# Designing an antibody Fv against a Nocardia PucR family regulator

The target was a PucR family transcriptional regulator from Nocardia, possibly a single domain of it: MEYTLARSGAARADLAAVLNPLDDQPQLAQTLELYLDTDFNQLATARALYVHRNTVTYRLSRIHELTGFDPASTAGAVQLAAARMARRIHSGHFTG

The starting Fv, numbered sequentially along each chain, was: VH: EVQLQQSGPELVKPGASVKVSCKASGYTFNNHAFYWVKQNHGESLEWIAYINPYRGIPFYNQKFQGKATVTLDKSSSTAFMHLNSLTSEDSAVYYCARRGDETDFWGQGTLVTVSA VL: QAVVTQESALTTSPGETVTLTCRSSTGAGITDYLVNWVQEKPDHLFSGLIGVTGTRNPGVPARFSGSLTGDKAVLTITGAQTEDEAIYFCALLHNNRWVFGGGTKLTVL

Predicted structure:
Amino acid sequence: MEYTLARSGAARADLAAVLNPLDDQPQLAQTLELYLDTDFNQLATARALYVHRNTVTYRLSRIHELTGFDPASTAGAVQLAAARMARRIHSGHFTG
Amino acid sequence: EVQLQQSGPELVKPGASVKVSCKASGYTFNNHAFYWVKQNHGESLEWIAYINPYRGIPFYNQKFQGKATVTLDKSSSTAFMHLNSLTSEDSAVYYCARRGDETDFWGQGTLVTVSA
Amino acid sequence: QAVVTQESALTTSPGETVTLTCRSSTGAGITDYLVNWVQEKPDHLFSGLIGVTGTRNPGVPARFSGSLTGDKAVLTITGAQTEDEAIYFCALLHNNRWVFGGGTKLTVL
């Protein structure tokens, strides 16, 4: 049972900001999105992007450099998934 | 065109410190980490550290922890490496490098000579 | 820590094809790493040569190519020229840490 718990309300705002370095890196952001959607599967991500597996591995290395979280580790992938969820909540302000 | 321009050669005495600079141009500074590499006498290369460009967080090769300190100045698009307590074993050429989209870009190197 | 092994020296002649190899000593071998190639010319002039997917750096002649074969990375120079005399390093990237090979000194006579 893997579990990472953040119980501070202020930490959720900081968590959403984790992905800010990818804002002007659209290929990295797209690669991370698909990587998370394929349950952390680099080969499936490469197939979905129509690129070589080494391209995905390289982009994950760049995501690690820029965010500080390693997508190839279980802990890092979970943190990035949580950051994506937090960011979707903040960017999904409903006006309806 | 990506360019990394390093500071000039240093001749220093044992026990002194030196600060090497690496000025970046031709790309968005925050988009790429800086890497530092030592070339020992006789050709061998060792990775020293890289520094996260967005938050300025360094990551060190354990061998160089305590010897090197790396920092950034975003306003001048410059990376720095400070080497302390120099000995003759620190005499080397030091490079900054930046990883490109699939290839690397290197500075011209900074010769540091530690001589009594 | 991985040990990265390259030939220490190779000699070739203009027009010949030469291959340089790069191996990791760890059990998983080269496939756990992103591998790129760097050329050092006289006076410590370093330039990136071949990227992690085999893409040539801008300005690198087409005679240079890189590949992964079995448990090694290979740099091939098809039709070597005298200006190719240099030291060639492979660089392995893992967890954003670089580990360099010892370099291969290529002599073109």
């Amino acid at each position: 049972m893997e579990y990472t718990l953040a119980r501070s309300g202020a930490a959720r705002a900081d968590l959403a900001a984790v992905l800010n370095p990818l804002d002007d890196q659209p290929q990295l952001a797209q690669t991370l999105e698909l990587y998370l959607d394929t349950d952390f599967n680099q080969l499936a991500t490469a197939r979905a992007l129509y690129v070589h597996r080494n391209t995905v591995t390289y982009r994950l290395s760049r995501i690690h450099e820029l965010t500080g979280f390693d997508p190839a580790s279980t802990a890092g992938a979970v943190q990035l998934a949580a950051a994506r969820m937090a960011r979707r909540i903040h960017s999904g302000h409903f006006t309806g | 065109e990506v360019q990394l321009q390093q500071s000039g050669p240093e001749l220093v005495k044992p026990g002194a410190s030196v600060k090497v600079s690496c000025k970046a141009s031709g790309y968005t500074f925050n988009n790429h980490a800086f890497y530092w590499v030592k070339q020992n006498h006789g050709e061998s290369l060792e990775w020293i550290a890289y520094i996260n460009p967005y938050r300025g967080i360094p990551f060190y090769n354990q061998k160089f922890q305590g010897k090197a300190t790396v920092t950034l100045d975003k306003s001048s698009s410059t990376a720095f490496m400070h080497l302390n307590s120099l000995t003759s074993e620190d005499s080397a050429v030091y490079y900054c490098a930046r990883r490109g989209d699939e290839t690397d870009f290197w500075g011209q190197g900074t010769l540091v000579t530690v001589s009594a | 820590q991985a040990v990265v092994t390259q030939e220490s020296a190779l000699t070739t002649s203009p027009g010949e094809t030469v291959t340089l190899t790069c191996r990791s000593s760890t059990g998983a071998g080269i496939t756990d790493y992103l591998v790129n190639w760097v050329q050092e010319k006289p006076d410590h002039l370093f330039s990136g040569l071949i990227g992690v997917t085999g893409t040539r750096n801008p300005g690198v002649p087409a005679r240079f190519s890189g590949s992964l074969t079995g448990d090694k990375a290979v740099l091939t120079i098809t039709g070597a020229q005298t200006e190719d005399e240099a030291i060639y390093f492979c660089a392995l990237l893992h967890n954003n840490r670089w580990v360099f090979g010892g370099g291969t000194k290529l002599t073109v006579l």

Every structure and binding outcome described here was predicted by computation, and none was measured.

## The light-chain CDR3 edge and heavy-chain CDR1

The first trial, light-chain N95I, was inferior to the starting design by the score. Asn95 in CDR-L3 had only grazed target Asp70, and isoleucine did little more, brushing Asp70 and His64. Next door, light-chain Asn96 lost a hydrogen bond to target Ser61. A branched hydrocarbon probably suited this polar edge poorly and may have unsettled its neighbour.

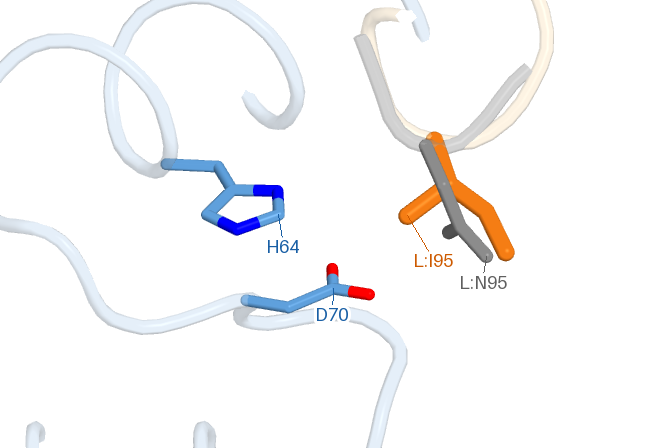
Light-chain N95I near target His64 and Asp70, with the old side chain in gray, the new one in orange and target residues in blue. Only one of the repeated predictions is pictured each time, with dashes for its possible hydrogen bonds; the text counts only contacts that most of the models share.

Heavy-chain H32W left the modelled interaction essentially unchanged. His32 in CDR-H1 had lain at the fringe of target Arg62 and Leu66, whereas tryptophan packed against Arg62, as aromatic rings often do with arginine. Light-chain Val52 also gained a backbone hydrogen bond to target Asn54. These extra contacts brought no clear benefit, and the starting design remained the parent.

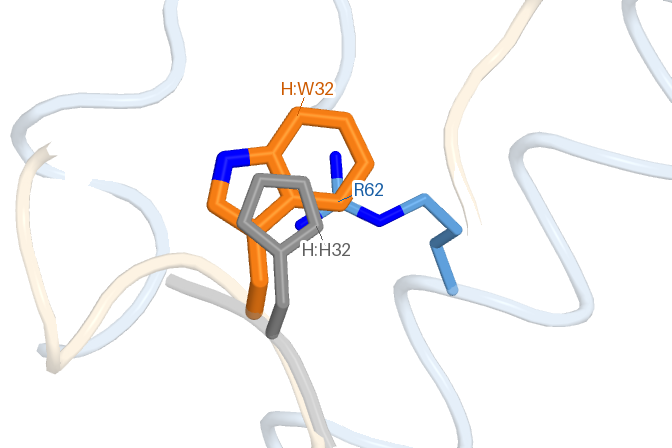
Heavy-chain H32W beside target Arg62.

## Around target Tyr58, Ser61 and Glu65

Light-chain V52Q and N96A, tried together, were expected to hurt badly. In the parent, Val52 in CDR-L2 rested on target Tyr58, while Asn96 hydrogen-bonded to target Ser61 and His64. Glutamine put a polar group where a small hydrophobe had met a ring, and alanine had no amide for those bonds. The variant could not be placed reliably on the target, and either mutation might have been responsible.

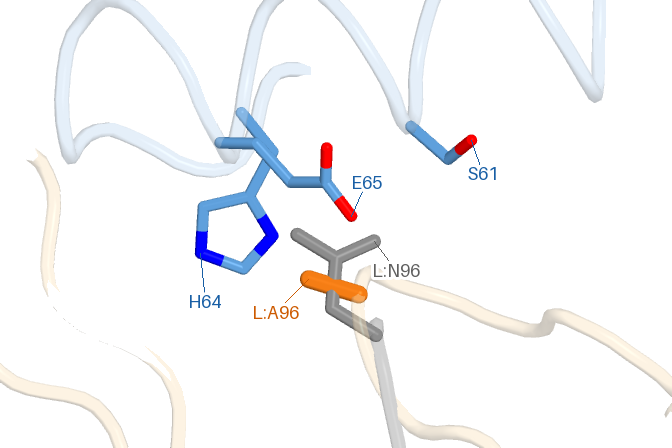
Light-chain N96A with target Ser61, His64 and Glu65.

With heavy-chain Y35F and light-chain L93S, the modelled interaction became much weaker. Tyr35 in CDR-H1 had both packed against target Glu65 and hydrogen-bonded to it, while Leu93 in CDR-L3 had scarcely reached target Ser61. No dependable complex emerged. Removing the hydroxyl from a partner of the glutamate was a plausible cause, although shrinking Leu93 could also have disturbed the Fv's own packing.

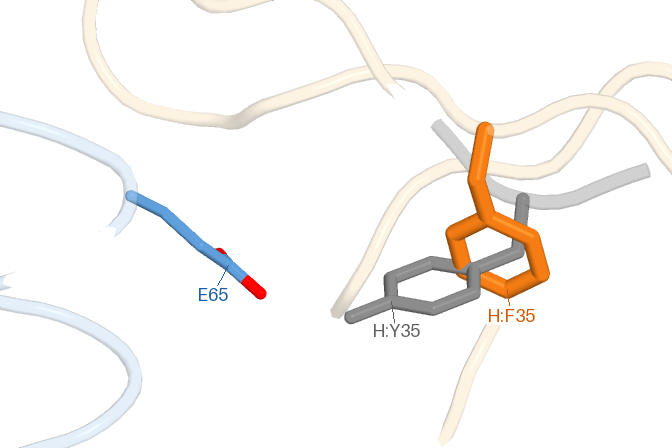
Heavy-chain Y35F next to target Glu65.

## The rim of the interface and its central contacts

The next trial combined heavy-chain R55N and D101E with light-chain N95R, and it was superior by the score. Heavy-chain position 55 in CDR-H2 had no lasting target contact before or after. In CDR-H3, Asp101 had made a backbone hydrogen bond to target Tyr58, whereas Glu101 only skimmed Tyr58 and Arg59. Light-chain Arg95 reached loosely toward target His64, Asp70, Ala72 and Ser73, and light-chain Val52 gained a backbone hydrogen bond to target Asn54.

A positive charge near Asp70 made chemical sense, but contacts this light did not establish which mutation mattered. All three were carried into the new parent.

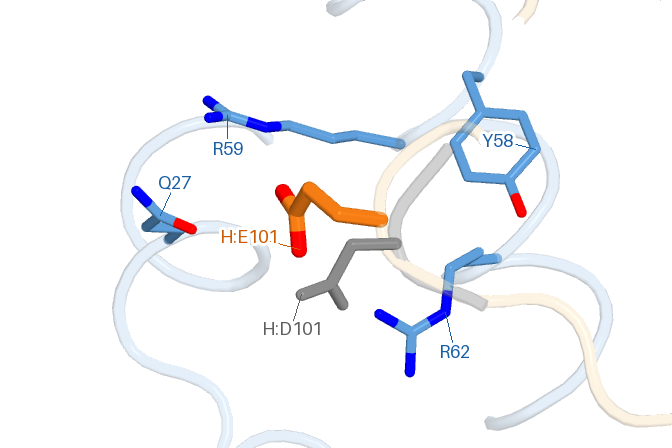
Heavy-chain D101E among target Gln27, Tyr58, Arg59 and Arg62.

Heavy-chain N31K and R99F plus light-chain N96S made the modelled interaction far weaker. Lys31 in CDR-H1 kept the backbone hydrogen bonds to target Gln25 and Arg62 but lost asparagine's packing on Gln25. In CDR-H3, Phe99 made a backbone hydrogen bond to target Tyr58, while giving up arginine's salt bridge with Glu65 and hydrogen bond to Ser61.

Light-chain Ser96 still bonded to target His64 and the Ser61 backbone, but missed asparagine's other bond to Ser61. The bond from light-chain Val52 to target Asn54 went too. The thinner polar network around Ser61 and Glu65 was a likely explanation.

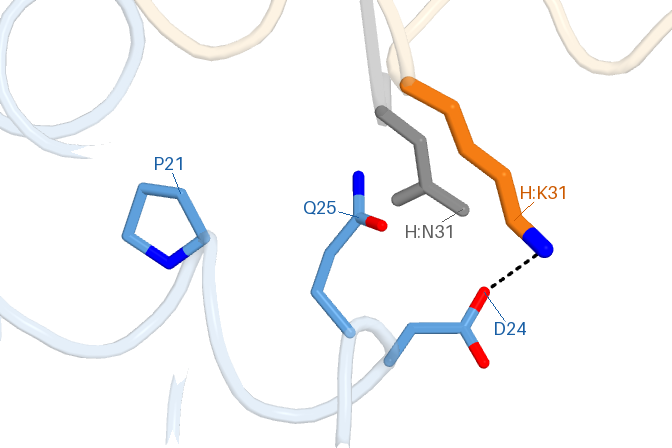
Heavy-chain N31K with target Pro21, Asp24 and Gln25.

## Heavy-chain CDR2 and CDR3

Pairing heavy-chain Y50R with heavy-chain E102Q was expected to hurt. Tyr50 in CDR-H2 had packed against target Glu65. Arginine might have seemed a natural partner for that acid, yet it formed no salt bridge and merely brushed target His64. Light-chain Asn96 also lost a hydrogen bond to target Ser61. Position 102 in CDR-H3 stayed clear of the target in both forms, so the missing ring was the more visible suspect.

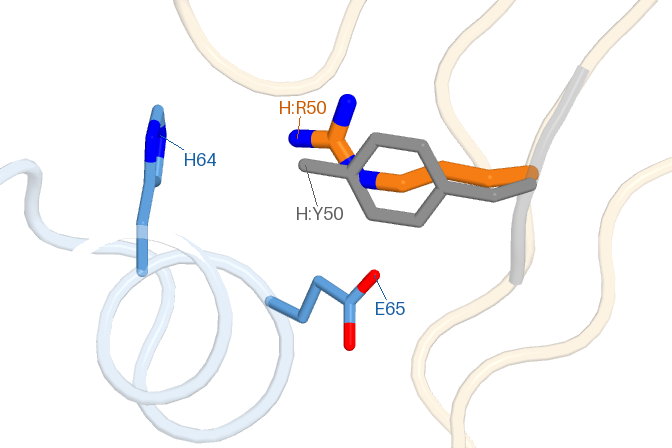
Heavy-chain Y50R near target His64 and Glu65.

Heavy-chain Y54Q, on its own, strengthened the modelled interaction and was kept. Tyr54 in CDR-H2 had packed against target Asn20 and Pro21, while glutamine retained only the Pro21 contact. The contacts did not explain the gain, though a slimmer, flexible side chain may have fitted this edge more easily.

In this new parent, heavy-chain Glu101 hydrogen-bonded to target Thr55 and packed on Tyr58. Light-chain Arg95 formed a salt bridge with target Asp70 and lay against Ala72.

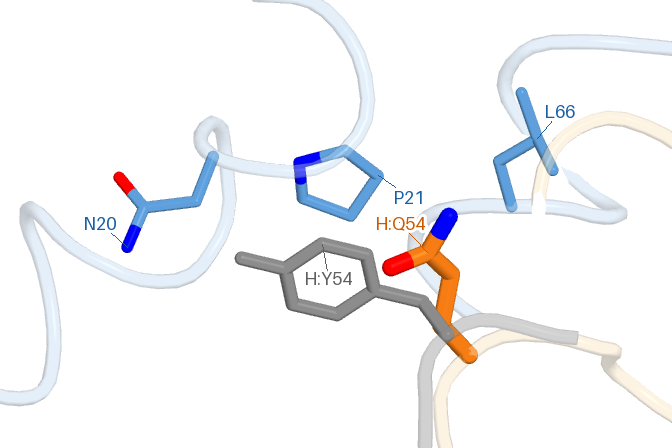
Heavy-chain Y54Q beside target Asn20, Pro21 and Leu66.

A trial of heavy-chain E101D with light-chain L93I and R95N was far inferior by the score. It restored two starting residues. The shorter Asp101 lost the bond to target Thr55, although it gained hydrogen bonds to Tyr58 and a salt bridge with Arg62. Asn95 gave up the salt bridge to target Asp70, and Ile93 lost leucine's faint contact with Ser61.

Light-chain Asn96 also lost a bond to target Ser61 and its packing on His64, and light-chain Thr53 came away from target His52. The new heavy-chain contacts apparently could not offset these losses. This supported keeping Glu101 and Arg95, without separating their effects from that of L93I.

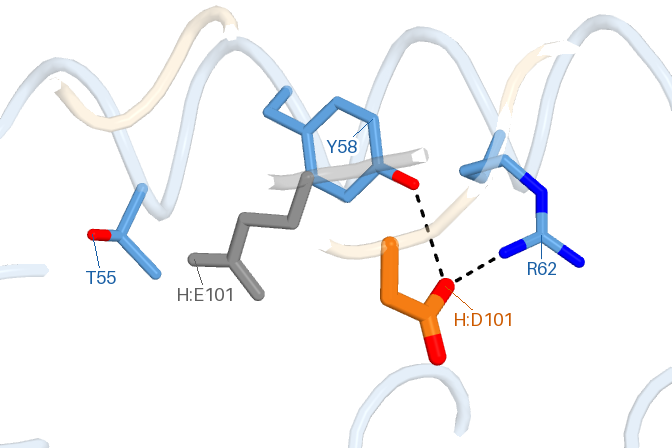
Heavy-chain E101D with target Thr55, Tyr58 and Arg62.

Heavy-chain P53N and G100L together were expected to do considerable harm. Pro53 in CDR-H2 had packed on target Leu66, and Gly100 in CDR-H3 had made a backbone hydrogen bond to target Tyr58. The prediction yielded no trustworthy binding mode. Proline restrains a loop and glycine allows tight turns in little space, so either replacement could have reshaped the binding surface.

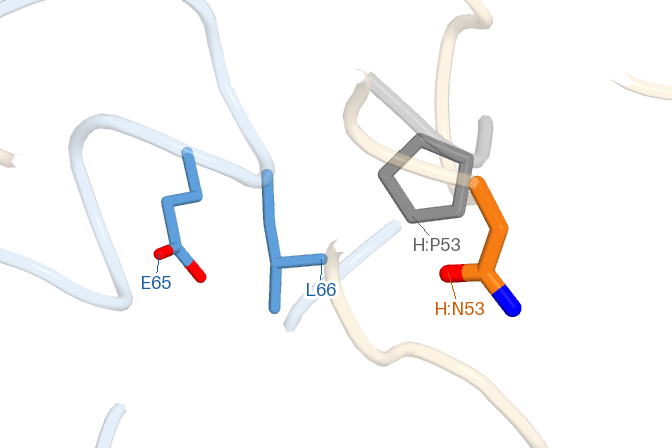
Heavy-chain P53N, laid onto the parent's pose, near target Glu65 and Leu66.

The modelled interaction weakened sharply with heavy-chain N31K and R99I. In the parent, Asn31 packed on target Gln25 and bonded to Arg62 through the backbone, while Arg99 lay against target Tyr58 and formed a salt bridge with Glu65. The variant found no convincing position on the target. Isoleucine could not replace the charge pairing, but both trials that had removed Arg99 also carried N31K, so the cause remained ambiguous.

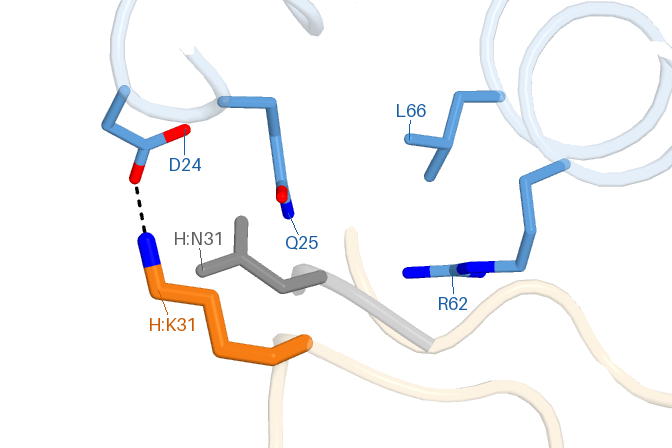
Heavy-chain N31K among target Asp24, Gln25, Arg62 and Leu66.

## Beside target Asn54 and Arg62

Light-chain V52S alone was inferior by the score. Valine had packed on target Tyr58 and made a backbone hydrogen bond to Asn54, whereas serine only grazed both. Light-chain Leu34 lost its packing on target Asn54, as did light-chain Thr53 on target His52. Heavy-chain Asn31 traded packing on target Gln25 for a hydrogen bond. Valine's compact hydrophobic shape probably helped seat this part of the light chain, a reading also consistent with the earlier V52Q variant.

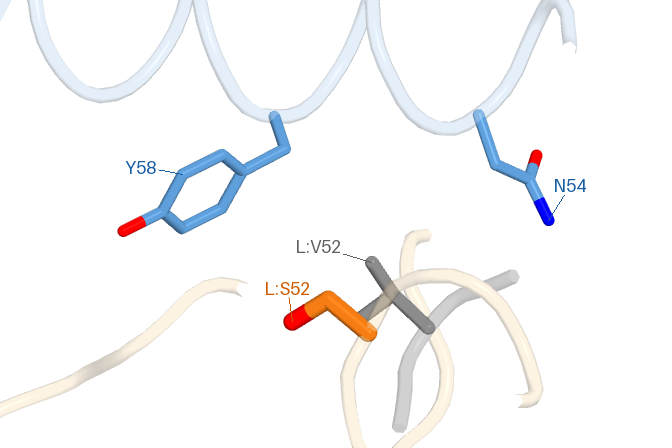
Light-chain V52S next to target Asn54 and Tyr58.

Heavy-chain H32Y and F34I, both in CDR-H1, were expected to help, and the variant became the parent. His32 by then packed against target Arg62, and tyrosine did the same. Neither Phe34 nor Ile34 had a steady target contact. The contacts therefore left the gain unexplained. A better ring fit or altered support beneath the loop was possible, but size alone was unlikely to be the reason, since tryptophan had earlier made no difference.

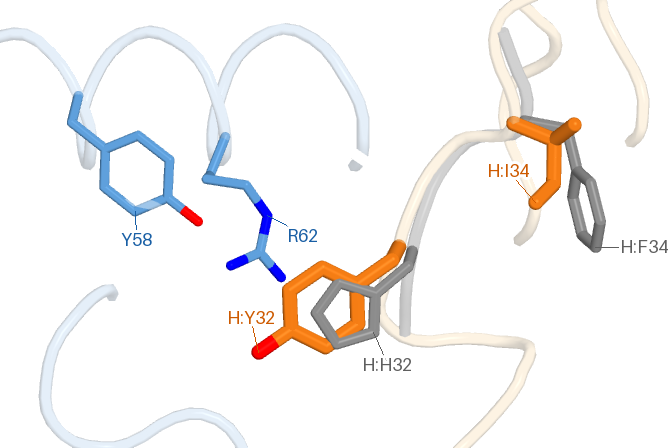
Heavy-chain H32Y and F34I, shown with target Tyr58 and Arg62.

Combining heavy-chain Y32F with light-chain L93E gave a weaker modelled interaction. Phe32 still packed on target Arg62. Glu93 hydrogen-bonded to target Ser61, which leucine had hardly touched, but light-chain Asn96 lost a bond to that serine and gained one to target Glu65.

Heavy-chain Glu101 let go of target Thr55, while heavy-chain Gly100 gained a backbone bond to Tyr58 and light-chain Arg95 packed on Ala72. The new acid may have competed with Asn96, though the missing tyrosine hydroxyl could also have mattered.

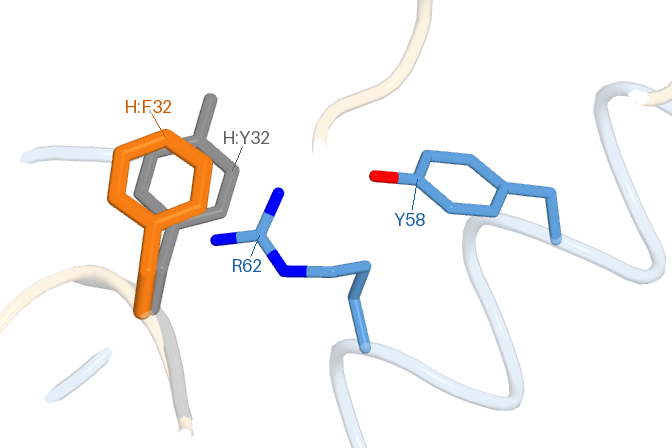
Heavy-chain Y32F beside target Tyr58 and Arg62.

## The target helix from Asn54 to Leu66

The single mutation heavy-chain N52D was expected to hurt severely. Asn52 in CDR-H2 had hydrogen-bonded to the backbone of target Glu65 and Leu66. Aspartate kept the packing on Leu66 but lost both bonds. Despite its similar shape, it lacks the amide NH₂ that can donate to backbone carbonyls, and its charge was probably unwelcome near Glu65.

Farther away, heavy-chain Glu101 lost target Thr55 and light-chain Thr53 lost target His52, while light-chain Val52 gained packing on Tyr58. This suggested that the whole Fv had shifted.

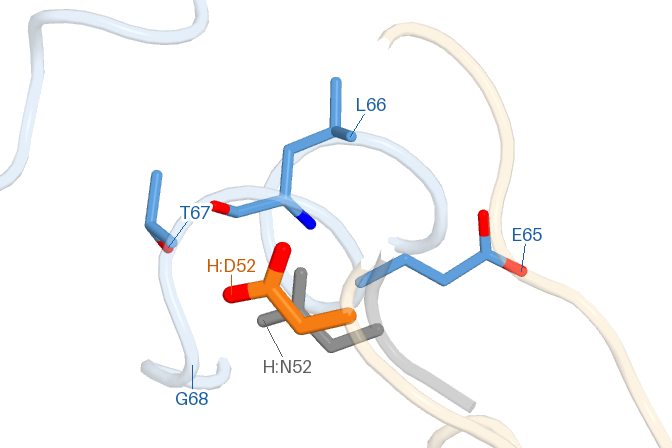
Heavy-chain N52D with target Glu65, Leu66, Thr67 and Gly68.

By the score, heavy-chain Y35R and Y50H with light-chain N96I were greatly inferior to the parent. Arg35 replaced tyrosine's hydrogen bond and packing on target Glu65 with a salt bridge, and His50 still packed on that glutamate. Ile96 lay against target His64 and Glu65 but made none of asparagine's hydrogen bonds.

Heavy-chain Arg99 and Gly100 gained target contacts, while Glu101 lost its hold on Thr55 and Tyr58. An added salt bridge was evidently not enough, perhaps because the precise polar fit around Ser61 and His64 had gone.

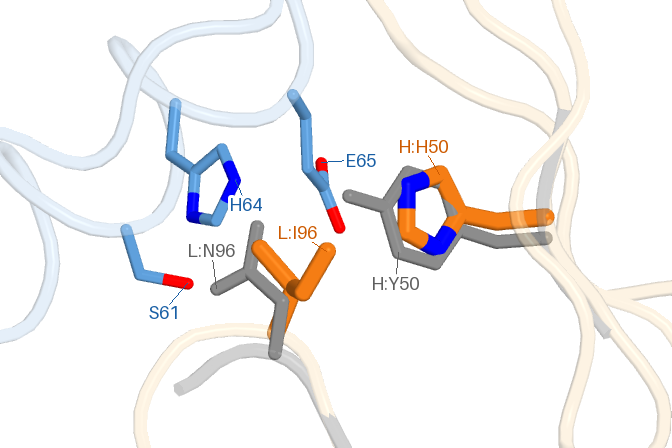
Light-chain N96I and heavy-chain Y50H around target Ser61, His64 and Glu65.

Heavy-chain R99W with light-chain T53D left the modelled interaction much weaker. In this parent, Arg99 only lightly touched target Tyr58, Ser61 and Glu65, while Thr53 in CDR-L2 packed on target His52 and Asn54. No reliable complex was predicted. Tryptophan might have crowded the centre or removed a useful nearby charge, and aspartate might have fitted poorly where threonine had packed.

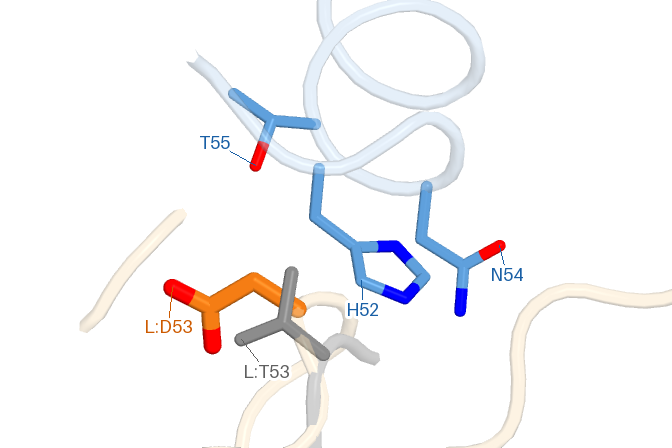
Light-chain T53D near target His52, Asn54 and Thr55.

## What the target wanted from a binder

The best design carried heavy-chain H32Y, F34I, Y54Q, R55N and D101E together with light-chain N95R. It was far superior to the start by the score, and its interface was predicted with confidence.

Its sequence was: VH: EVQLQQSGPELVKPGASVKVSCKASGYTFNNYAIYWVKQNHGESLEWIAYINPQNGIPFYNQKFQGKATVTLDKSSSTAFMHLNSLTSEDSAVYYCARRGEETDFWGQGTLVTVSA VL: QAVVTQESALTTSPGETVTLTCRSSTGAGITDYLVNWVQEKPDHLFSGLIGVTGTRNPGVPARFSGSLTGDKAVLTITGAQTEDEAIYFCALLHRNRWVFGGGTKLTVL

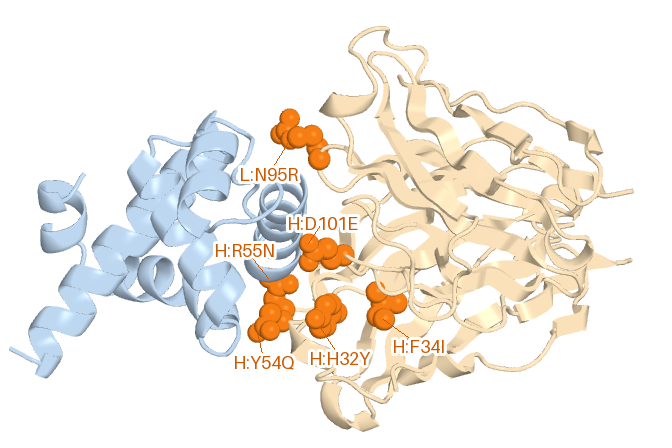
The whole final complex, with the target in pale blue, the binder in pale orange and the side chains that differ from the start as orange spheres.

The predictions favored a well-fitted polar network along the target helix. Heavy-chain Tyr35 and Tyr50 enclosed target Glu65, heavy-chain Asn52 offered a neutral amide to the Glu65 and Leu66 backbone, and light-chain Asn96 bonded to target Ser61 and His64. Heavy-chain Arg99 appeared worth keeping despite its faint final contacts, although it was never changed alone.

Around that core, the models preferred compact packing residues: light-chain Val52 and Thr53, with the untested Leu34, near target His52, Asn54 and Tyr58, and heavy-chain Pro53 on target Leu66. They also favored heavy-chain Asn31 at target Gln25, Tyr32 on Arg62 and Gln54 at Pro21. Long charged side chains suited the edges, with heavy-chain Glu101 reaching target Thr55 and light-chain Arg95 pairing with Asp70.

The clearest things to avoid, each tested alone, were aspartate at heavy-chain 52, serine at light-chain 52 and isoleucine at light-chain 95. Combined mutations also argued against bulk at heavy-chain 100 and against trading the tyrosines around target Glu65 for arginine. In these predictions, a new salt bridge or hydrogen bond did not pay when the existing network was lost along the way.